# Substitutions in a minibinder for ribose-5-phosphate isomerase B

The target was ribose-5-phosphate isomerase B: MKISIGSDHAGFQYKERITTYLRELKHDVVDFGTYNNDPSDDYPHYILPAAESVVKREAERVIVIGGSGNGEAIAANKVLGIRCALCWNDKSAKYARLHNNANALSLGQRMVSIEMALNIVQIWLETPFEGGRHQRRIEAIYRYESSLKRV

The starting binder was: SERYRRDLRDAYADFADDLRMVARRTRQMGAHYRELAAALARVSPGSPRGRRLLSQMARVEEQAATFNGKVVPHHIRVFKDRLAAIEAAQ

Predicted structure:
Amino acid sequence: MKISIGSDHAGFQYKERITTYLRELKHDVVDFGTYNNDPSDDYPHYILPAAESVVKREAERVIVIGGSGNGEAIAANKVLGIRCALCWNDKSAKYARLHNNANALSLGQRMVSIEMALNIVQIWLETPFEGGRHQRRIEAIYRYESSLKRV
Amino acid sequence: SERYRRDLRDAYADFADDLRMVARRTRQMGAHYRELAAALARVSPGSPRGRRLLSQMARVEEQAATFNGKVVPHHIRVFKDRLAAIEAAQ
């Protein structure tokens, strides 16, 4: 699977570890940054192009990582067509996929252990979307997004 | 119009900030690469330390390629699209 990944400085170490993990599993990973622990970085500089790669069909999914993961999830969700879920345990990862067809995952490096983060990634990659009534709800979001492009 | 001139000024100011970020990151990646290269010159490339340095250098090369090939063009495209929207509103 082709996966884009991005972080701010606070998520940098987990971004590097998750990139290695995904490549060991033979995924094609494109790392949008950040590239060091420099706290002067503004995370949208990296998160927005990474998320855009998914809606442009250059990647299938995107992972974004920060300290709490909240800012990264907020930024990613501003890209029309992204469904970014902030996940912190097995259940949140499962329902991000099962009920919400999340094409984007947000993680907080300060909020979960690396072992939990890797488990979340695995569940998020492996869990299928259930469809049905959940598809109707996702379509309502898309219709709202489409209406914002009109005056 | 005043709105047009303000919007144009804001678009250029935001892009100037983007370009300053691009310049800073480019310098940082270059400096890090040179530090790794200098460290590599002091060890055998086949040693465990030499292999780790080569791996780190390859990582910087990959990151630079993505930055220049995807991140920078994203910011240029956003700026161009913003200018086009400002012109269309005139």
């Amino acid at each position: 699977m082709k996966i884009s990944i991005g972080s701010d400085h606070a998520g940098f170490q987990y971004k590097e570890r998750i990139t290695t993990y995904l490549r060991e599993l033979k995924h094609d990973v494109v790392d949008f940054g950040t590239y060091n622990n420099d706290p002067s970085d503004d995370y949208p500089h990296y998160i927005l192009p990474a998320a855009e790669s998914v809606v442009k069909r250059e990647a299938e999914r995107v992972i974004v990582i920060g300290g709490s993961g909240n800012g990264e999830a907020i930024a990613a969700n501003k890209v029309l067509g992204i469904r970014c879920a902030l996940c912190w345990n097995d259940k949140s990862a499962k329902y991000a996929r099962l009920h919400n067809n999340a094409n984007a995952l947000s993680l907080g490096q300060r909020m979960v252990s690396i072992e939990m983060a890797l488990n979340i990634v695995q569940i998020w990659l492996e869990t299928p979307f259930e469809g049905g009534r959940h598809q109707r709800r996702i379509e309502a979001i898309y219709r709202y997004e489409s209406s914002l492009k009109r005056v | 119009s005043e709105r047009y001139r303000r919007d144009l000024r804001d678009a250029y100011a935001d892009f100037a900030d983007d370009l300053r970020m691009v310049a800073r990151r480019t310098r940082q990646m270059g400096a890090h690469y040179r530090e790794l290269a200098a460290a590599l010159a002091r060890v055998s490339p086949g040693s465990p330390r030499g292999r780790r340095l080569l791996s780190q250098m390859a990582r910087v090369e990959e990151q630079a390629a993505t930055f220049n090939g995807k991140v920078v063009p994203h910011h240029i495209r956003v700026f161009k699209d913003r200018l086009a929207a400002i012109e269309a509103a005139q």

All structures and changes in binding described here came from computation, with no laboratory measurement.

## R59V and H74Q

The first candidate combined R59V and H74Q in the binder's second helix, and predicted affinity fell sharply. R59 had formed salt bridges with the target's E16 and D31, while H74 had rested against L48 and P49 and hydrogen-bonded to E52. The candidate could not be placed reliably on the target, so its new contacts were unknown. The starting design remained the parent, the best design so far and the basis for further substitutions.

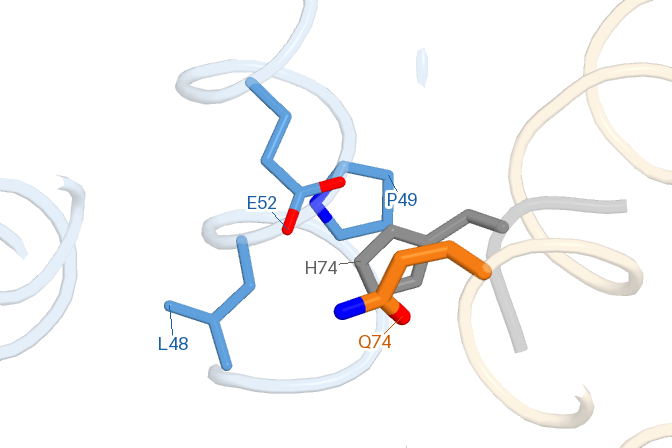
H74Q beside target L48, P49 and E52, with the old side chain gray, the new one orange and target residues blue. Dashes in these pictures mark polar contacts in a single prediction; some don't hold up in repeat predictions, and the text doesn't count them.

## H74F

H74F alone came out ahead in the prediction. Phenylalanine kept the histidine's contacts with the target's L48 and P49, and leaned against E52 instead of hydrogen-bonding to it. Leucine and proline offer a nonpolar surface, which probably suited the more hydrophobic ring. Although binder T66 lost touch with target F32, this candidate became the parent.

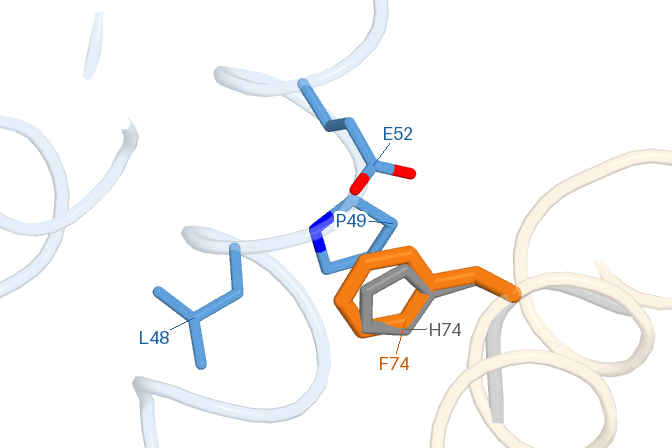
H74F with the target's L48, P49 and E52.

## R59P and R77K

Predicted affinity fell with R59P and R77K, both in the second helix. Neither new residue held a steady contact, so the salt bridges from R59 to target E16 and D31, and from R77 to target E52, disappeared. Binder T66 regained target F32. Proline can also distort a helix, but the pairing left the cause unresolved, and both substitutions were dropped.

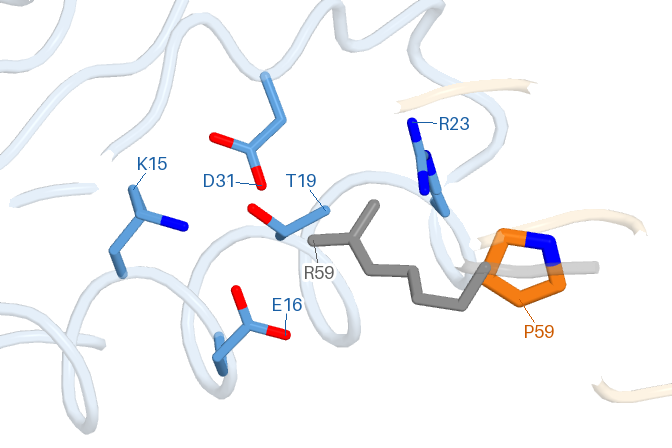
R59P near target K15, E16, T19, R23 and D31.

## R59E and E62Y

The candidate carrying R59E and E62Y was far inferior by the score. Binder E59 formed a salt bridge with the target's R23, but brought negative charge close to D31, formerly a partner of the arginine. A turn along the helix, Y62 gave up the glutamate's bridge to R23 for a hydrogen bond to the backbone of target V29. The parent's charges seemed to fit this patch better, and they stayed.

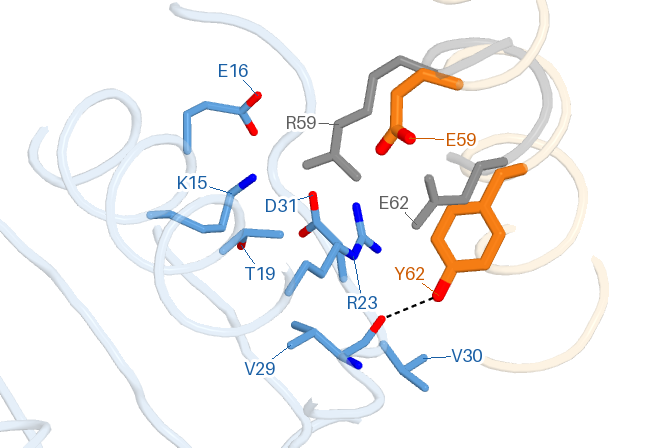
R59E and E62Y among target K15, E16, T19, R23, V29, V30 and D31.

## M21F and Q63L

With M21F in the first helix and Q63L in the second, predicted affinity rose. Methionine had touched the target's H45, whereas phenylalanine reached Y46 as well. Leucine kept the glutamine's contact with target Y35 and added D31.

Elsewhere, binder M29 settled against target Y35 and T66 against F32, while binder F67 left Y35 and Q28 lost a hydrogen bond to target N36. Broader packing against aromatic residues was a plausible explanation, though neither substitution could be credited alone. Both were carried forward.

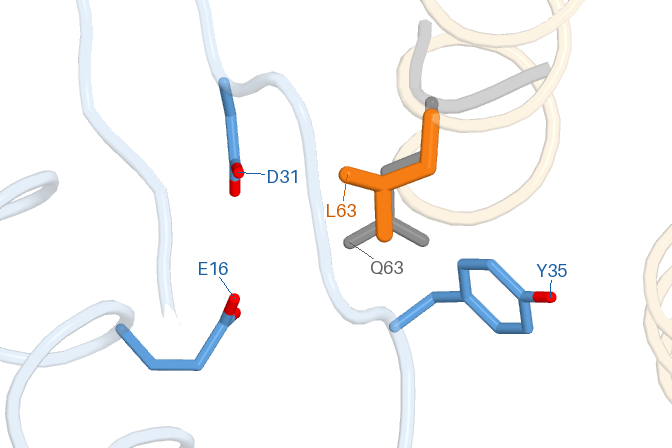
Q63L alongside the target's E16, D31 and Y35.

## F21H and F74Y

Together, F21H and F74Y came out behind in the prediction and were discarded. H21 still lay against the target's H45 and Y46, even adding a hydrogen bond to Y46, and Y74 still covered L48, P49 and E52. However, binder H75 lost its hydrogen bond to the backbone of H45. That loss, or the cost of taking more polar rings out of water, may have outweighed the new bond.

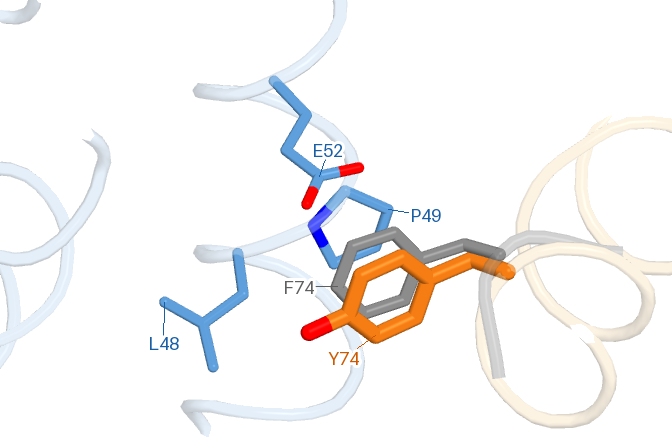
F74Y next to target L48, P49 and E52.

## F67S

F67S, in the second helix, lowered predicted affinity and was not kept. Neither side chain touched the target consistently, so direct contacts did not explain the result. Around it, binder F21, R24 and T66 gained contacts, but D18 lost its hydrogen bond to target H45 and K70 its salt bridge to target E58. Removing the bulky ring may have changed how the helices sat.

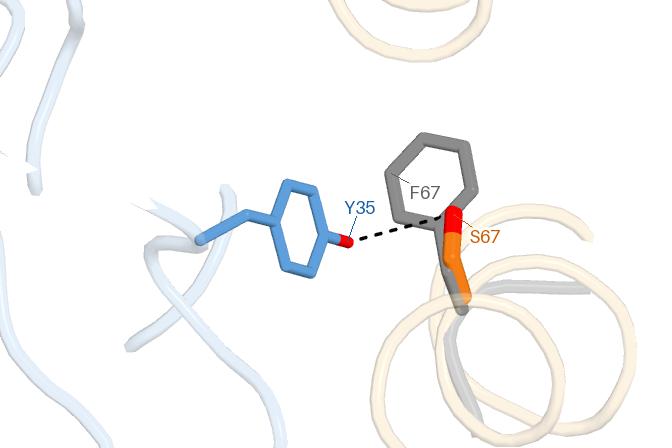
F67S and the target's Y35.

## A23P and R25K

Two substitutions in the first helix, A23P and R25K, gave a candidate that was superior by the score. Lysine preserved the arginine's salt bridges to the target's D38 and D41. It gave up packing against Y35 and D38 and a hydrogen bond to Y46, but bonded to target N36, as did binder Q28.

Position 23 had no stable target contact before or after. Lysine may have fitted this acidic loop better, or proline may have adjusted the helix, and the two effects could not be separated. The pair entered the new parent.

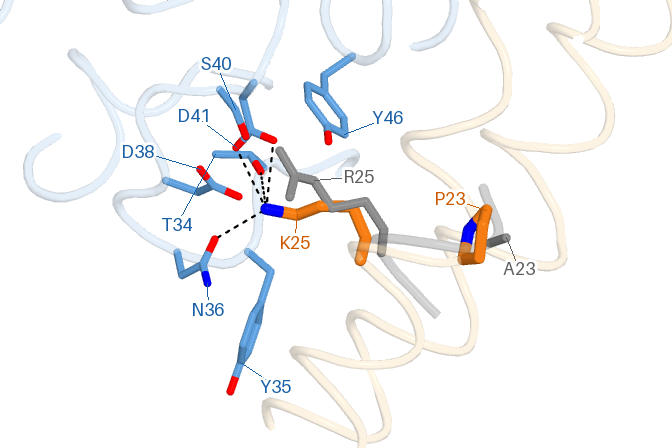
R25K and A23P with target T34, Y35, N36, D38, S40, D41 and Y46.

## F21N

Predicted affinity fell with F21N. The ring's packing against the target's H45 and Y46 gave way to a hydrogen bond to H45, and binder K70 lost its bridge to target E58. A small polar side chain apparently could not replace a broad nonpolar face here, so the parent kept F21.

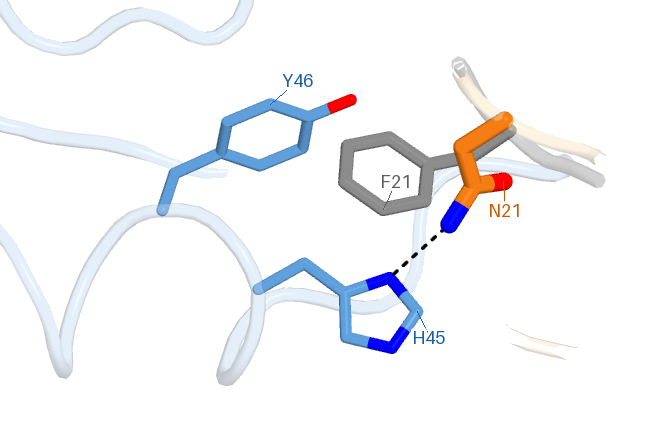
F21N beside target H45 and Y46.

## F74Y

On its own, F74Y came out about level with the parent in the prediction. Both rings lay against the target's L48, P49 and E52, and the hydroxyl added no new contact. This suggested that F21H had been the costly half of the earlier pair, although the parent had since changed. F74 was retained.

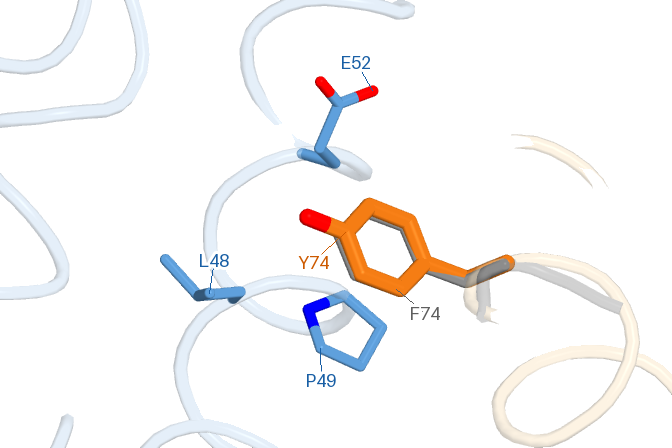
F74Y shown with the target's L48, P49 and E52.

## F21L and H75E

Combining F21L with H75E sent predicted affinity steeply down. Leucine touched the target's H45 but no longer reached Y46. Binder H75 had packed against H45 and bonded to its backbone, whereas glutamate made a hydrogen bond to H45 without the packing. Binder D18 also lost its bond to H45. Disturbing this histidine's partners on both helices may explain the size of the fall, and neither substitution was kept.

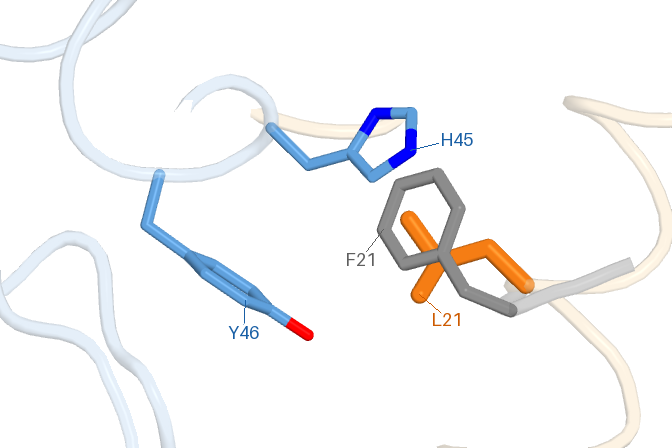
F21L near the target's H45 and Y46.

## F67L and H75I

By the score, the candidate with F67L and H75I was inferior. F67 had only grazed the target's Y46, and leucine found a contact with Y35. Isoleucine, which has no side-chain hydrogen-bonding group, lost the histidine's hold on target H45. Binder T66 gained contacts with target D31, but the links from binder D18 to H45 and K70 to E58 broke. The losses around H45 were a plausible cause, though not an isolated one. The parent stood.

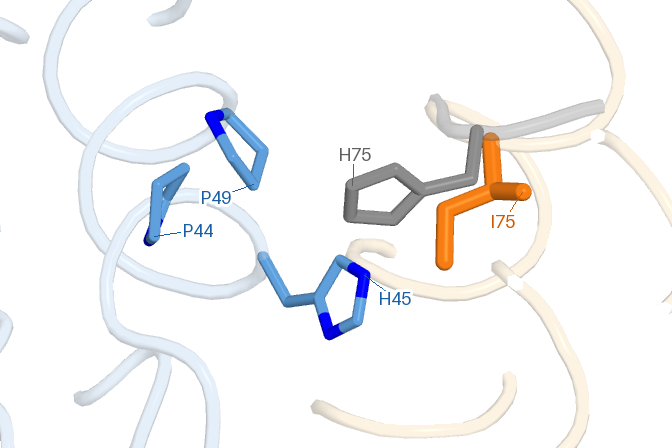
H75I with target P44, H45 and P49.

## R77D

R77D left predicted affinity essentially unchanged. Arginine had bridged to the target's E52 while sitting near the positive K56, and aspartate engaged neither. The lost attraction and the relieved repulsion may have roughly cancelled. The parent kept R77.

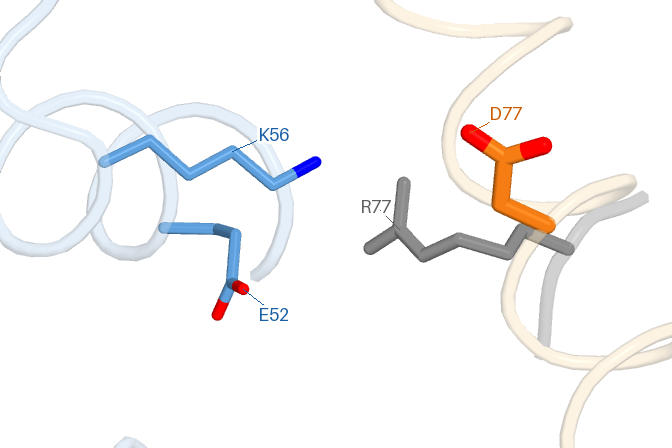
R77D alongside target E52 and K56.

## H32T

H32T, in the first helix, roughly tied with the parent by the score and was not adopted. Histidine had both packed against and hydrogen-bonded to the target's Y35, while threonine made no lasting contact. Those interactions apparently contributed little, perhaps because other binder residues also covered Y35.

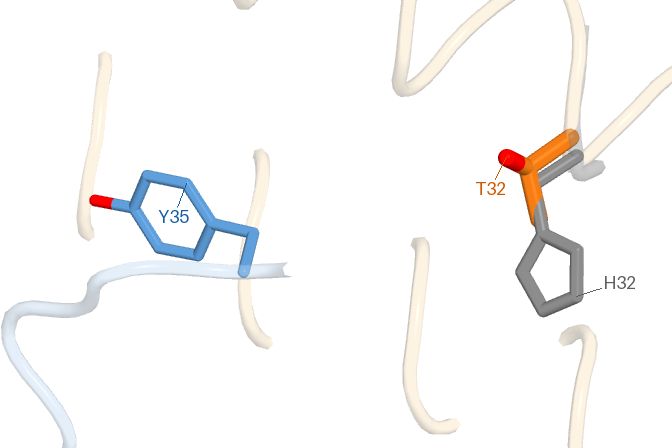
H32T next to the target's Y35.

## V60L

The prediction put V60L neither clearly ahead nor behind. Valine had touched the target's Y35 from the second helix, and leucine, despite its greater length, held no steady contact. This contact with Y35 also seemed dispensable, and the parent was unchanged.

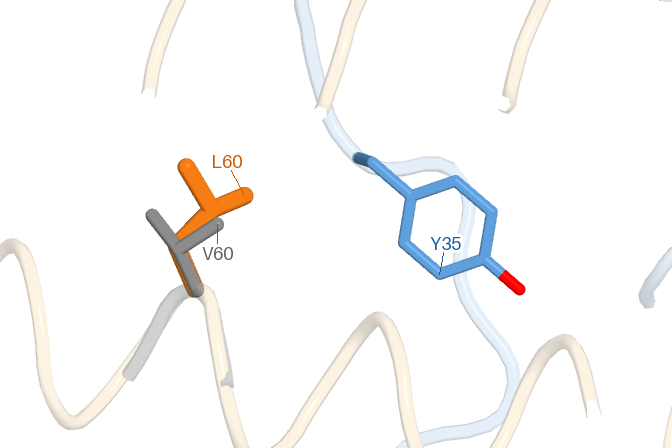
V60L and target Y35.

## R24H and K70F

Predicted affinity fell when R24H was paired with K70F. R24 had formed salt bridges with the target's D38 and D41 and hydrogen bonds with S40, while histidine managed only a hydrogen bond to D38. F70 stayed against target F32 but lacked the lysine's contact with V30 and its bridge to E58.

Binder T66 picked up target D31, but D18 lost its bond to H45 and F21 its contact with Y46. Each substitution removed a positive charge facing acidic residues, so either could have contributed. Both were set aside.

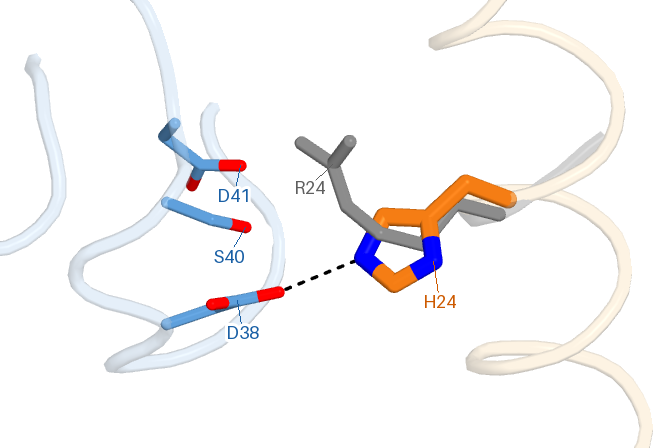
R24H beside target D38, S40 and D41.

## The design with M21F, A23P, R25K, Q63L and H74F

The best design overall carried these five substitutions and came out far ahead of the start in the prediction, with a confidently modelled interface.

Its sequence was: SERYRRDLRDAYADFADDLRFVPRKTRQMGAHYRELAAALARVSPGSPRGRRLLSQMARVEELAATFNGKVVPFHIRVFKDRLAAIEAAQ

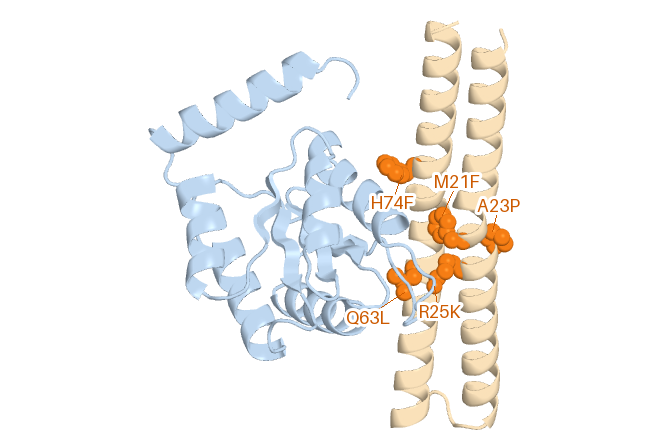
The whole final complex, with the target pale blue, the binder pale orange and side chains that differ from the start as orange spheres.

## What the predictions favored

The predictions favored aromatic rings at two binder positions. At 74, phenylalanine or tyrosine suited the target's L48, P49 and E52. At 21, phenylalanine spanned target H45 and Y46, where asparagine did worse, as did pairs containing histidine or leucine. Binder D18 and H75 completed the contacts around H45, and every candidate that lost either one's original hydrogen bond came out behind.

Charge matching was favored around this packing. Positive side chains at binder positions 24 and 25 faced the target's D38 and D41, while binder R59 paired with E16 and D31, E62 with R23, and K70 with E58. Binder M29 and L63 supplied nonpolar cover for target Y35, and T66 and V71 lay against target F32.

The changes to avoid were a small polar residue at 21, serine at 67 and, on the less certain evidence of paired substitutions, replacing H75 or removing the matched charges at 24, 59, 62 and 70. Binder positions 32, 60 and 77 were more forgiving, each giving up its contacts with little change in predicted affinity.